# Designing a nanobody against tetratricopeptide repeat protein 38

A tryptophan sits in a loop of this target, near helices bearing leucines, phenylalanines and glutamates. Its broad ring offers a partner both a nonpolar surface and a hydrogen-bond donor. The target is tetratricopeptide repeat protein 38 from Rhabditina, possibly just one domain of it, and the binder is a 112-residue nanobody.

Target sequence: MAAWCGENLRDLEGWRASGLALSTASNECAKLFDGALRQLVSWSDCDALGGFHKTLEDLRAADTQAVLPRAFRLGLEALGTNTCTRVNNTLRNNLEQLQKDAKEYGNEREQKHAKAALLYADGHIRAATDIWEEILAEYPTDLMAIKFAHEAYFFMGDMKGKRDSVQAVLPKHKGTEPCYSYLYGMQAFGLEECEQYDEAEKAAVKCV

Starting nanobody: EVQLVESGGGLVQAGGSLRLSCVASGIRLFFFETAWYRQPPGNERDWVATIRYGNTKYADSVKGRFTVSRDNAKNTLYLQMNSLEPEDTATYYCWDWFFDIWGQGTLVTVSS

In silico complex, binder last:
């Protein structure tokens, strides 16, 4: 089993110390959410957690009411499928209930995550990325916001947004955050795409 | 409904080429890691190639001969297989990491 993702998972204090407090009271929920994020960003199953899907099941069971894990699960459904709130009543109802619950017992960051997930599922993808960028302006180490914005930029074909989003947050990391090294992979990919286009444009101008 | 459907298998002579397709419905292939696996007759399923964004990775036995790619507009994953050898004979499957789903497979037979 790979021990790296089963060790040093952030509990409630770890999340608070990162400046990314969660509204759940469950340390198990906090740790499982950290483990789910690590597996998503790395696209790797953690054997110690039983893999990504087991982690999502255990996360839900640890606190069925927790705002950010719900925004994560519903956001992944919206980002990873062709569905939307107009044709998927269950998704729409769950996202609308999430808005109410986030307003009632979620913090400001969690409320923004809930709103961004609904906006994305409604087809307002640019508006969703604007919210994720609002989160990142105040909480630059919010890995969920980094990843979801990155995927949305990729879906839209916005290579500049994809590059710029990661470049803006990297200097604000200490280098000890979960998945820090994977952020460099995201940056390198975005720079390579943009540099390639810039080079082609320069060559075309010279051939006049 | 979330589904993966492979196609493009068939009989080919050694040294030949074949292009496999995996069409996804209900999911977006480019969002998550997807991969090709193969199961030779009477053997276990072996990893062949993986694609994540623009990054590709290959099993040593197929490097330089196989190329994985995708077409986002068609929501389709491809495996271009060149310089085929009889050892490449297998049922080929595509797999999506996030939903942990497999296609039903497409048979490739390489004759000497």
């Amino acid at each position: 089993m790979a021990a790296w993702c089963g060790e040093n998972l952030r509990d409630l204090e770890g999340w608070r110390a990162s400046g990314l407090a969660l509204s759940t009271a469950s340390n198990e929920c906090a740790k499982l959410f950290d483990g789910a994020l690590r597996q998503l960003v790395s696209w790797s199953d953690c054997d110690a957690l039983g893999g990504f899907h087991k982690t999502l099941e255990d996360l839900r069971a640890a606190d069925t009411q927790a705002v950010l894990p719900r925004a994560f699960r519903l956001g992944l459904e919206a980002l990873g499928t062709n569905t939307c709130t107009r044709v998927n009543n269950t998704l729409r109802n769950n996202l609308e209930q999430l808005q109410k619950d986030a307003k009632e017992y979620g913090n400001e960051r969690e409320q923004k995550h809930a709103k961004a997930a609904l906006l994305y599922a409604d087809g307002h993808i640019r508006a969703a990325t604007d919210i994720w960028e609002e989160i990142l302006a105040e909480y630059p180490t919010d890995l969920m916001a980094i990843k979801f914005a990155h995927e949305a930029y990729f879906f839209m074909g916005d290579m500049k947004g994809k590059r710029d989003s990661v470049q803006a947050v990297l200097p604000k990391h200490k280098g000890t955050e979960p998945c820090y090294s994977y952020l460099y992979g995201m940056q390198a990919f975005g720079l390579e795409e943009c540099e390639q286009y810039d080079e082609a444009e320069k060559a075309a101008v010279k051939c006049v | 409904e979330v589904q993966l459907v492979e196609s493009g298998g068939g009989l080919v002579q050694a040294g030949g080429s074949l292009r496999l397709s995996c069409v996804a419905s209900g999911i977006r292939l480019f969002f998550f890691e997807t991969a090709w696996y193969r199961q030779p007759p009477g053997n276990e399923r072996d990893w062949v190639a993986t694609i994540r964004y623009g990054n590709t990775k290959y099993a040593d036995s197929v490097k330089g001969r196989f190329t994985v790619s995708r077409d986002n507009a068609k929501n389709t994953l491809y495996l271009q297989m060149n310089s085929l050898e009889p050892e490449d004979t297998a049922t080929y499957y595509c797999w999506d990491w996030f939903f942990d789903i497999w296609g039903q497979g497409t048979l490739v037979t390489v004759s000497s």

Nothing was tested at the bench, so all structures and binding outcomes here are model predictions. Numbering runs sequentially along each chain and follows no antibody scheme. Substitutions always refer to the nanobody, whose binding loops are CDR1, CDR2 and CDR3. Each design was made from the baseline, the best sequence up to that point.

## 1. R28N+G54S

Binder R28 in CDR1 became a neutral asparagine, and G54 in CDR2 became serine. Neither had known contacts, because the model could not place the starting nanobody reliably. The design scored level with the baseline. Its placement remained uncertain, and the starting sequence was retained.

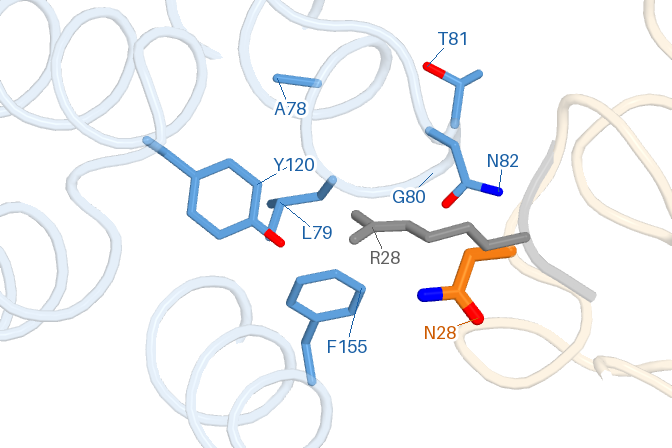
R28N near target G80, T81 and F155, with the old side chain in gray, the new one in orange and target residues in blue. Throughout, dashed lines are the polar contacts of just the one model drawn; the text goes by what most predictions agree on, which may be fewer bonds.

## 2. R28I+F30A

Within CDR1, arginine gave way to a branched hydrophobic residue and phenylalanine was trimmed to alanine, again with no known contacts to lose. By the model, binding was about as likely as before. No dependable pose emerged, so the baseline stood.

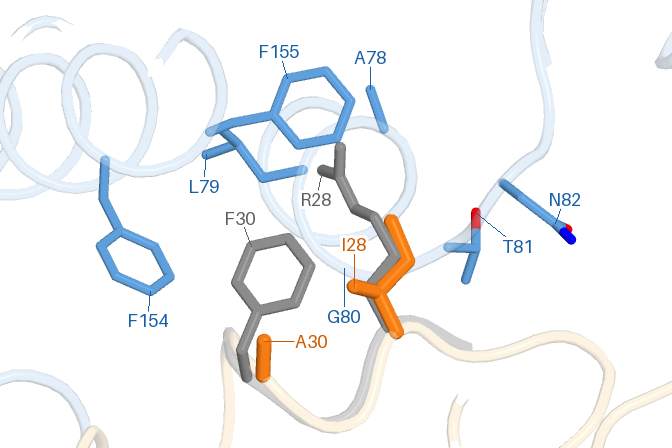
R28I+F30A with target G80, T81, F154 and F155.

## 3. Y53Q+F98L

Two aromatic residues with no established partners were replaced, Y53 in CDR2 and F98 in CDR3. This design was more likely to bind, by the model, and became the baseline.

A defined pose now appeared. Binder L98 rested against target F52 and L76 and made a backbone hydrogen bond to target H53, while binder Q53 grazed target W43, E151 and F189. Leucine suits such nonpolar neighbours, and smaller side chains may have eased the approach, but neither substitution was tested alone.

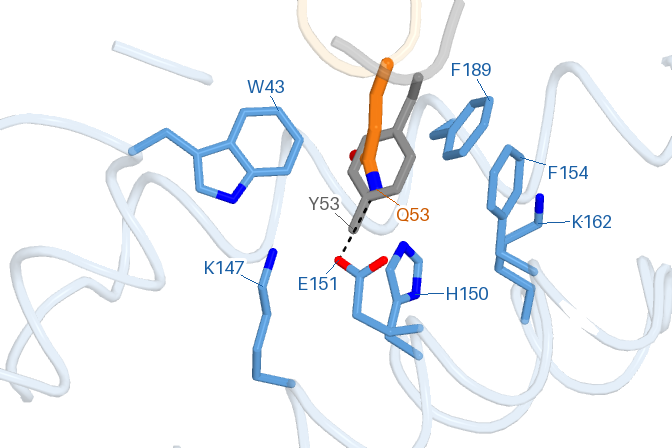
Y53Q among target W43, E151, F154 and F189.

## 4. Q53V+F99H

Binder Q53, in light contact with target W43, E151 and F189, became valine. F99 in CDR3, lying against target E77, G80 and T81, became histidine. The pair scored below the baseline and was dropped. The pose became uncertain again, perhaps because valine lacks glutamine's reach and polar tip, or because histidine covers that surface less well than phenylalanine.

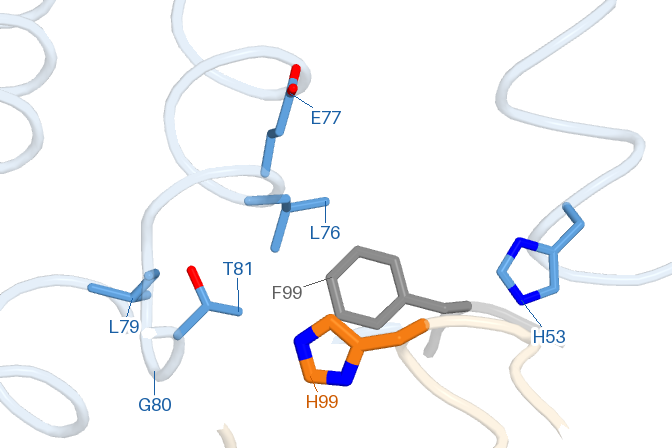
F99H beside target E77, G80 and T81.

## 5. F32N

Binder F32 in CDR1, which touched target G80, was exchanged for a small polar residue. The score hardly moved, and the baseline kept F32. Asparagine found no lasting partner, suggesting that the ring contributed little in this particular pose.

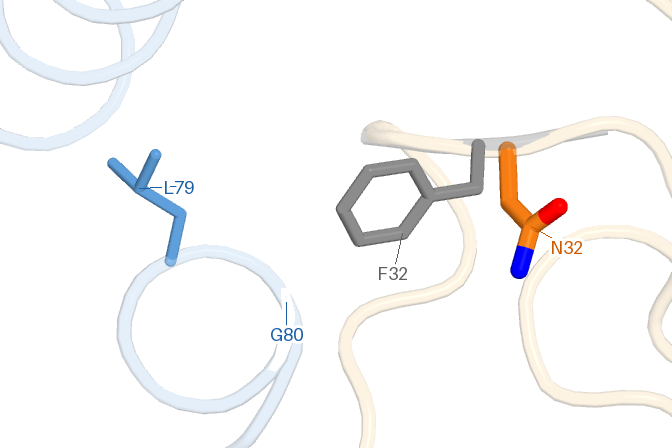
F32N near target L79 and G80.

## 6. R28I+F30G

Binder R28 leaned on target F155 and shared a backbone-to-backbone hydrogen bond with G80. Binder F30 lay against target F154 and F155. Replacing them with isoleucine and glycine produced a design that scored above the baseline and took its place.

I28 kept both interactions and added packing against target G80 and T81, whereas G30 had no consistent contact. Binder F32 left G80 and gained target L40, K147 and E151. Removing a ring and adding glycine's flexibility may have let CDR1 settle differently, although the two contributions cannot be separated. The similar pair in design 2 had made no difference, so the surrounding sequence may matter too.

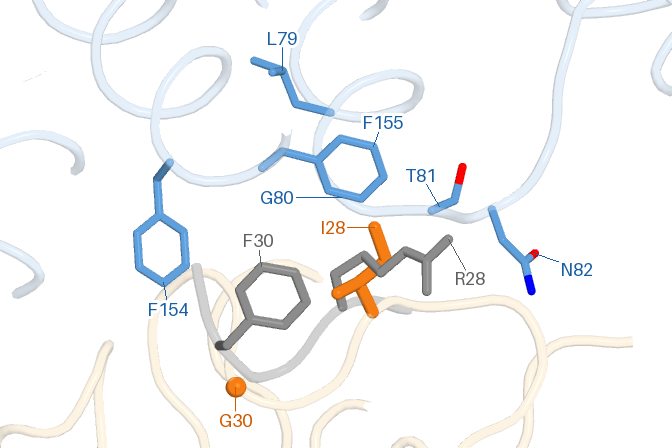
R28I+F30G beside target G80, T81, F154 and F155.

## 7. F31Y+F32I

Binder F31 contacted target L79, G80 and E151, and F32 now lay among target L40, W43, L76, K147 and E151. The first gained a hydroxyl and the second lost its ring. The model judged this design far less likely to bind, and it was discarded.

No reliable pose survived. A hydroxyl can be costly to bury, and isoleucine may not have filled the space that F32 had come to occupy. Either could have been responsible.

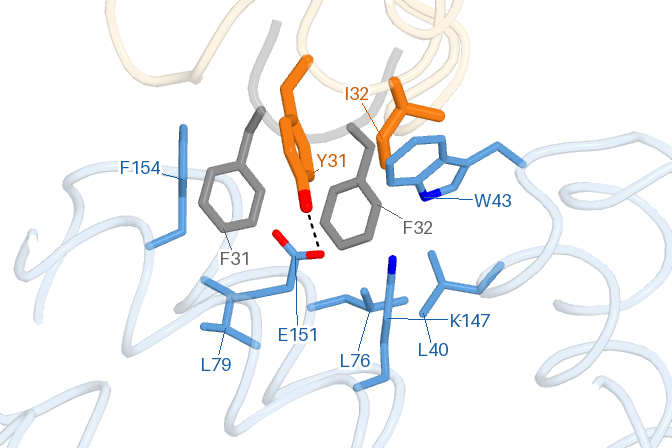
F31Y+F32I among target L40, W43, L76, L79 and E151.

## 8. I27F+F32Y

Binder I27 in CDR1, which only brushed target G80 and T81, was enlarged to phenylalanine. F32, still in its site around target L40, W43 and L76, became tyrosine. The result fell far below the baseline and was set aside. The model could no longer place the nanobody with confidence. The hydroxyl may have been unwelcome among the leucines, or the ring at 27 may have disturbed the loop.

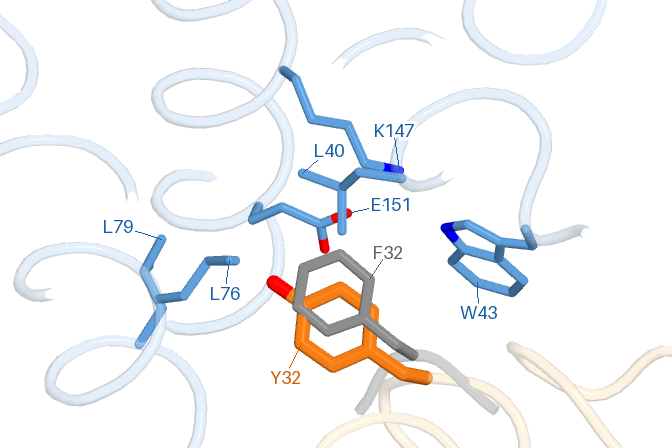
F32Y with target L40, W43, L76 and L79.

## 9. E33P

Binder E33 in CDR1, barely in contact with target W43, became proline. By the model, this single substitution made binding far more likely, and it was carried forward.

P33 sat against the tryptophan. Binder F32 traded target K147 and E151 for L79 and G80, while F31 traded target L79 for F154. Proline's ring often stacks well on aromatic faces, and it also restricts the backbone. Both properties probably helped, as may the removal of a charge beside a nonpolar surface.

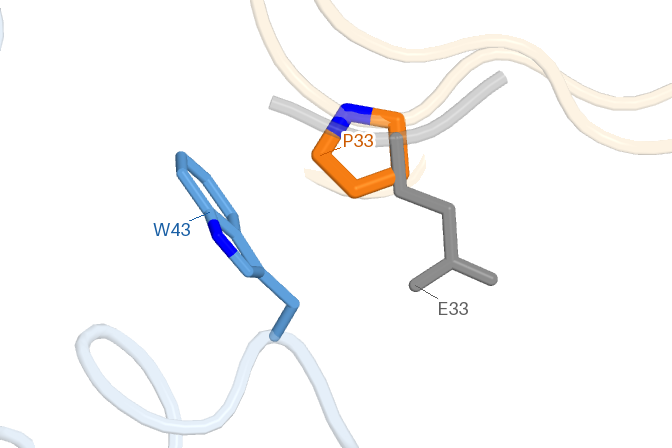
E33P next to target W43.

## 10. F32R+R52E

Binder F32, now surrounded by target L40, W43, L76, L79 and G80, became arginine. Binder R52 in CDR2, which lay against target W43, had its charge reversed. This design scored below the baseline and was not kept.

Both new residues touched W43, but R32 reached none of the leucines. The pose shifted, and binder Q53 lost a hydrogen bond to target E151 and contact with F154. New contacts elsewhere, including binder F31 with target F189, did not compensate. A charge probably suited the leucine patch poorly, though glutamate may also have been a poorer partner for tryptophan.

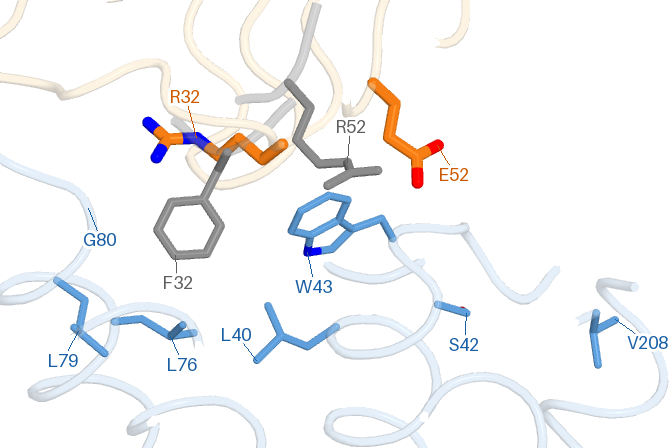
F32R+R52E with target L40, W43, L76 and L79.

## 11. R52K+L98T

Binder R52, against target W43, kept its charge as lysine. Binder L98, which touched target L76 and hydrogen-bonded through its backbone to target H53, became threonine. Binding was far less likely, by the model, so the baseline held.

K52 still met W43, but T98 only skimmed target F52, H53 and L76. Binder residues 98 and 100 both lost their backbone bonds to H53, and F32 lost target L40. Threonine was plausibly too short and polar to seat CDR3, although lysine's lack of a flat stacking group may have contributed.

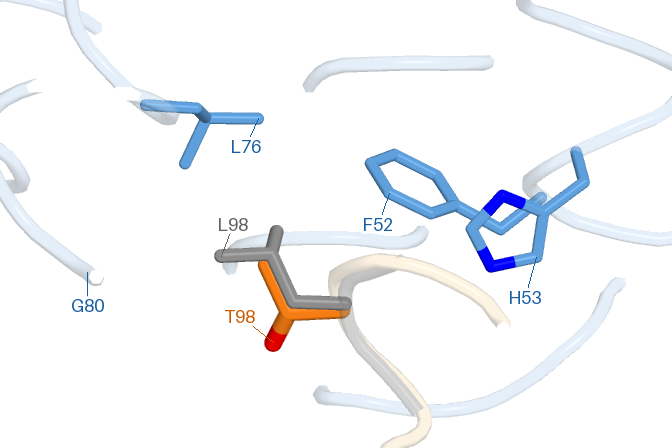
L98T near target F52, H53 and L76.

## 12. K57N

Binder K57 in CDR2 had no persistent partner on the target. Changing it to asparagine left the score essentially unchanged. N57 also stayed clear of the interface, and the baseline retained lysine.

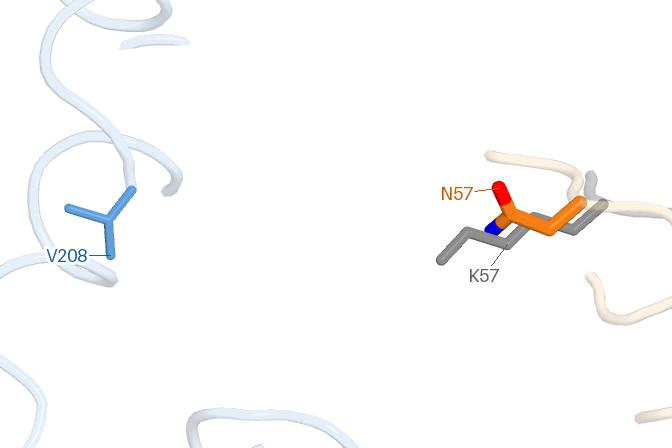
K57N with target V208.

## 13. K57R

The same unengaged lysine became arginine, preserving the positive charge. The model found this design about as likely to bind as the baseline, which remained in place. Even the longer side chain made no regular contact.

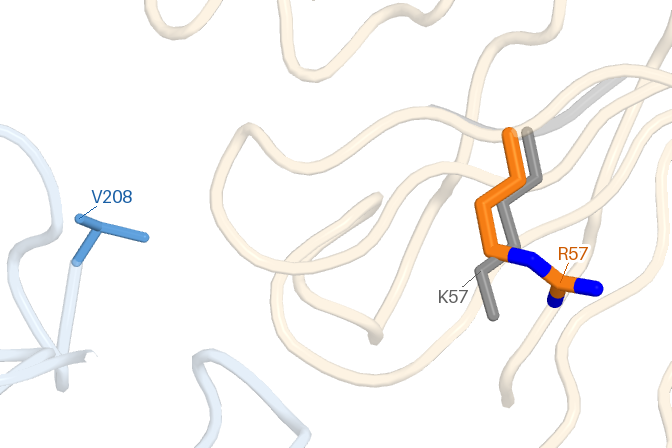
K57R shown with target V208.

## 14. K57D

Aspartate next reversed the charge of the noncontacting K57. This design scored on a par with the baseline and was not adopted. D57 found no partner, and the backbone bond from binder D100 to target H53 disappeared without evident cost. Tolerance of positive, neutral and negative residues suggested that position 57 lay outside the interface.

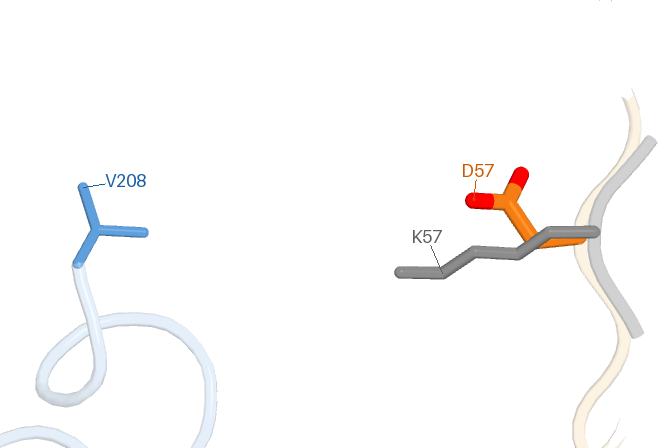
K57D and target V208.

## 15. I28Y+Q53F

Binder I28 lay against target G80 and T81, with its backbone bonded to G80. Binder Q53 hydrogen-bonded to target E151 and touched F154. Making both aromatic gave a design less likely to bind, by the model, and it was rejected.

The pose shifted. Y28 kept the backbone bond but packed against target F155 instead. F53 still touched F154 but could not hydrogen-bond to E151, and binder F32 lost target L40 and L76. The extra bulk may have displaced CDR1, and the missing polar bond may have added to the cost.

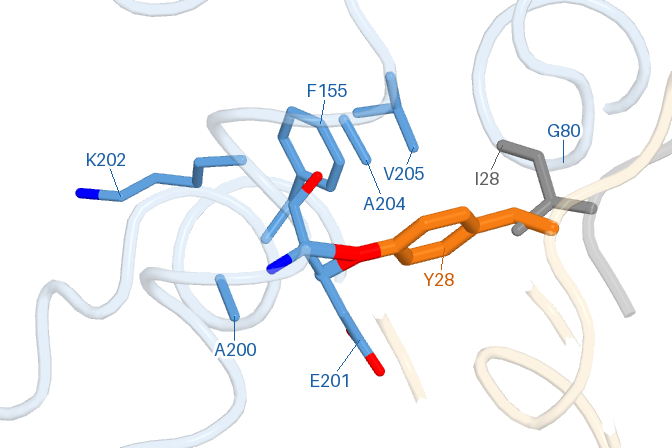
I28Y with target G80, F155 and the stretch around A204.

## 16. I27Y+W97Y

Binder I27 lightly touched target G80, T81 and N82. Binder W97 in CDR3 nestled among target Q39, L40, W43 and F52, with a hydrogen bond to D45 and a backbone bond to H53. With tyrosine at both positions, the design scored far below the baseline and was abandoned.

Y27 rested on target G80. Y97 kept target W43, F52 and H53 and bonded to the backbones of Q39 and S44, but lost L40 and D45. Binder F32 lost target L40 and L76, and L98 lost its bond to H53. Tyrosine probably could not match tryptophan's breadth and bonding geometry, though a ring at 27 had also accompanied the decline in design 8.

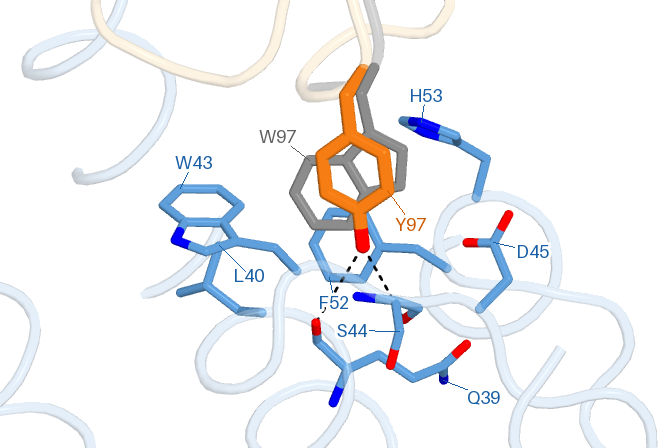
W97Y among target Q39, L40, W43, D45 and F52.

## What the predictions favor

The best sequence was design 9, carrying R28I+F30G+E33P+Y53Q+F98L. It scored far above the start, and the model was moderately confident of its interface.

Final nanobody: EVQLVESGGGLVQAGGSLRLSCVASGIILGFFPTAWYRQPPGNERDWVATIRQGNTKYADSVKGRFTVSRDNAKNTLYLQMNSLEPEDTATYYCWDWLFDIWGQGTLVTVSS

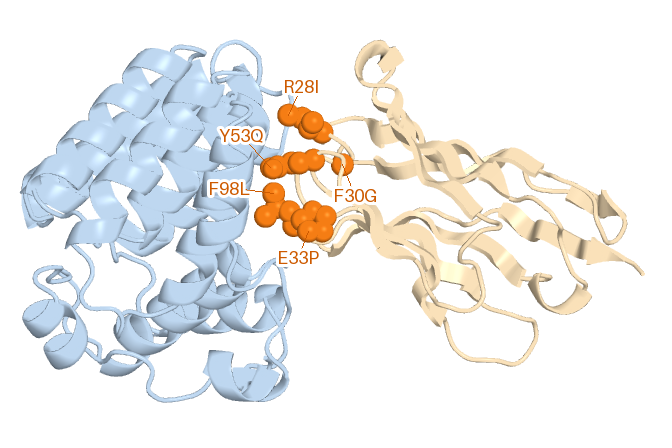
The whole final complex, with the target in pale blue, the binder in pale orange and side chains that differ from the start as orange spheres.

The predictions favor a largely nonpolar surface around target W43, formed by binder F32, P33, R52 and W97. Proline at 33 has the clearest support, since it was introduced alone. Position 32 appears to need phenylalanine once it sits among target L40, L76 and L79, and tryptophan at 97 combines broad packing with a bond to target D45.

Around that centre, the model favors binder F31 against target F154 and F155, and glutamine at 53 to bond with target E151. Binder I28 and F99 cover target G80 and T81, leucine at 98 meets target L76, and the CDR3 backbone bonds to target H53. Position 30 can do without a side chain, and 57 tolerates either charge.

Changes to avoid include rings at binder 27, 28 or 53, polar replacements at 31, 32, 98 or 99, and a smaller ring at 97. Each came in a pair of substitutions, so these warnings are inferences about predicted binding.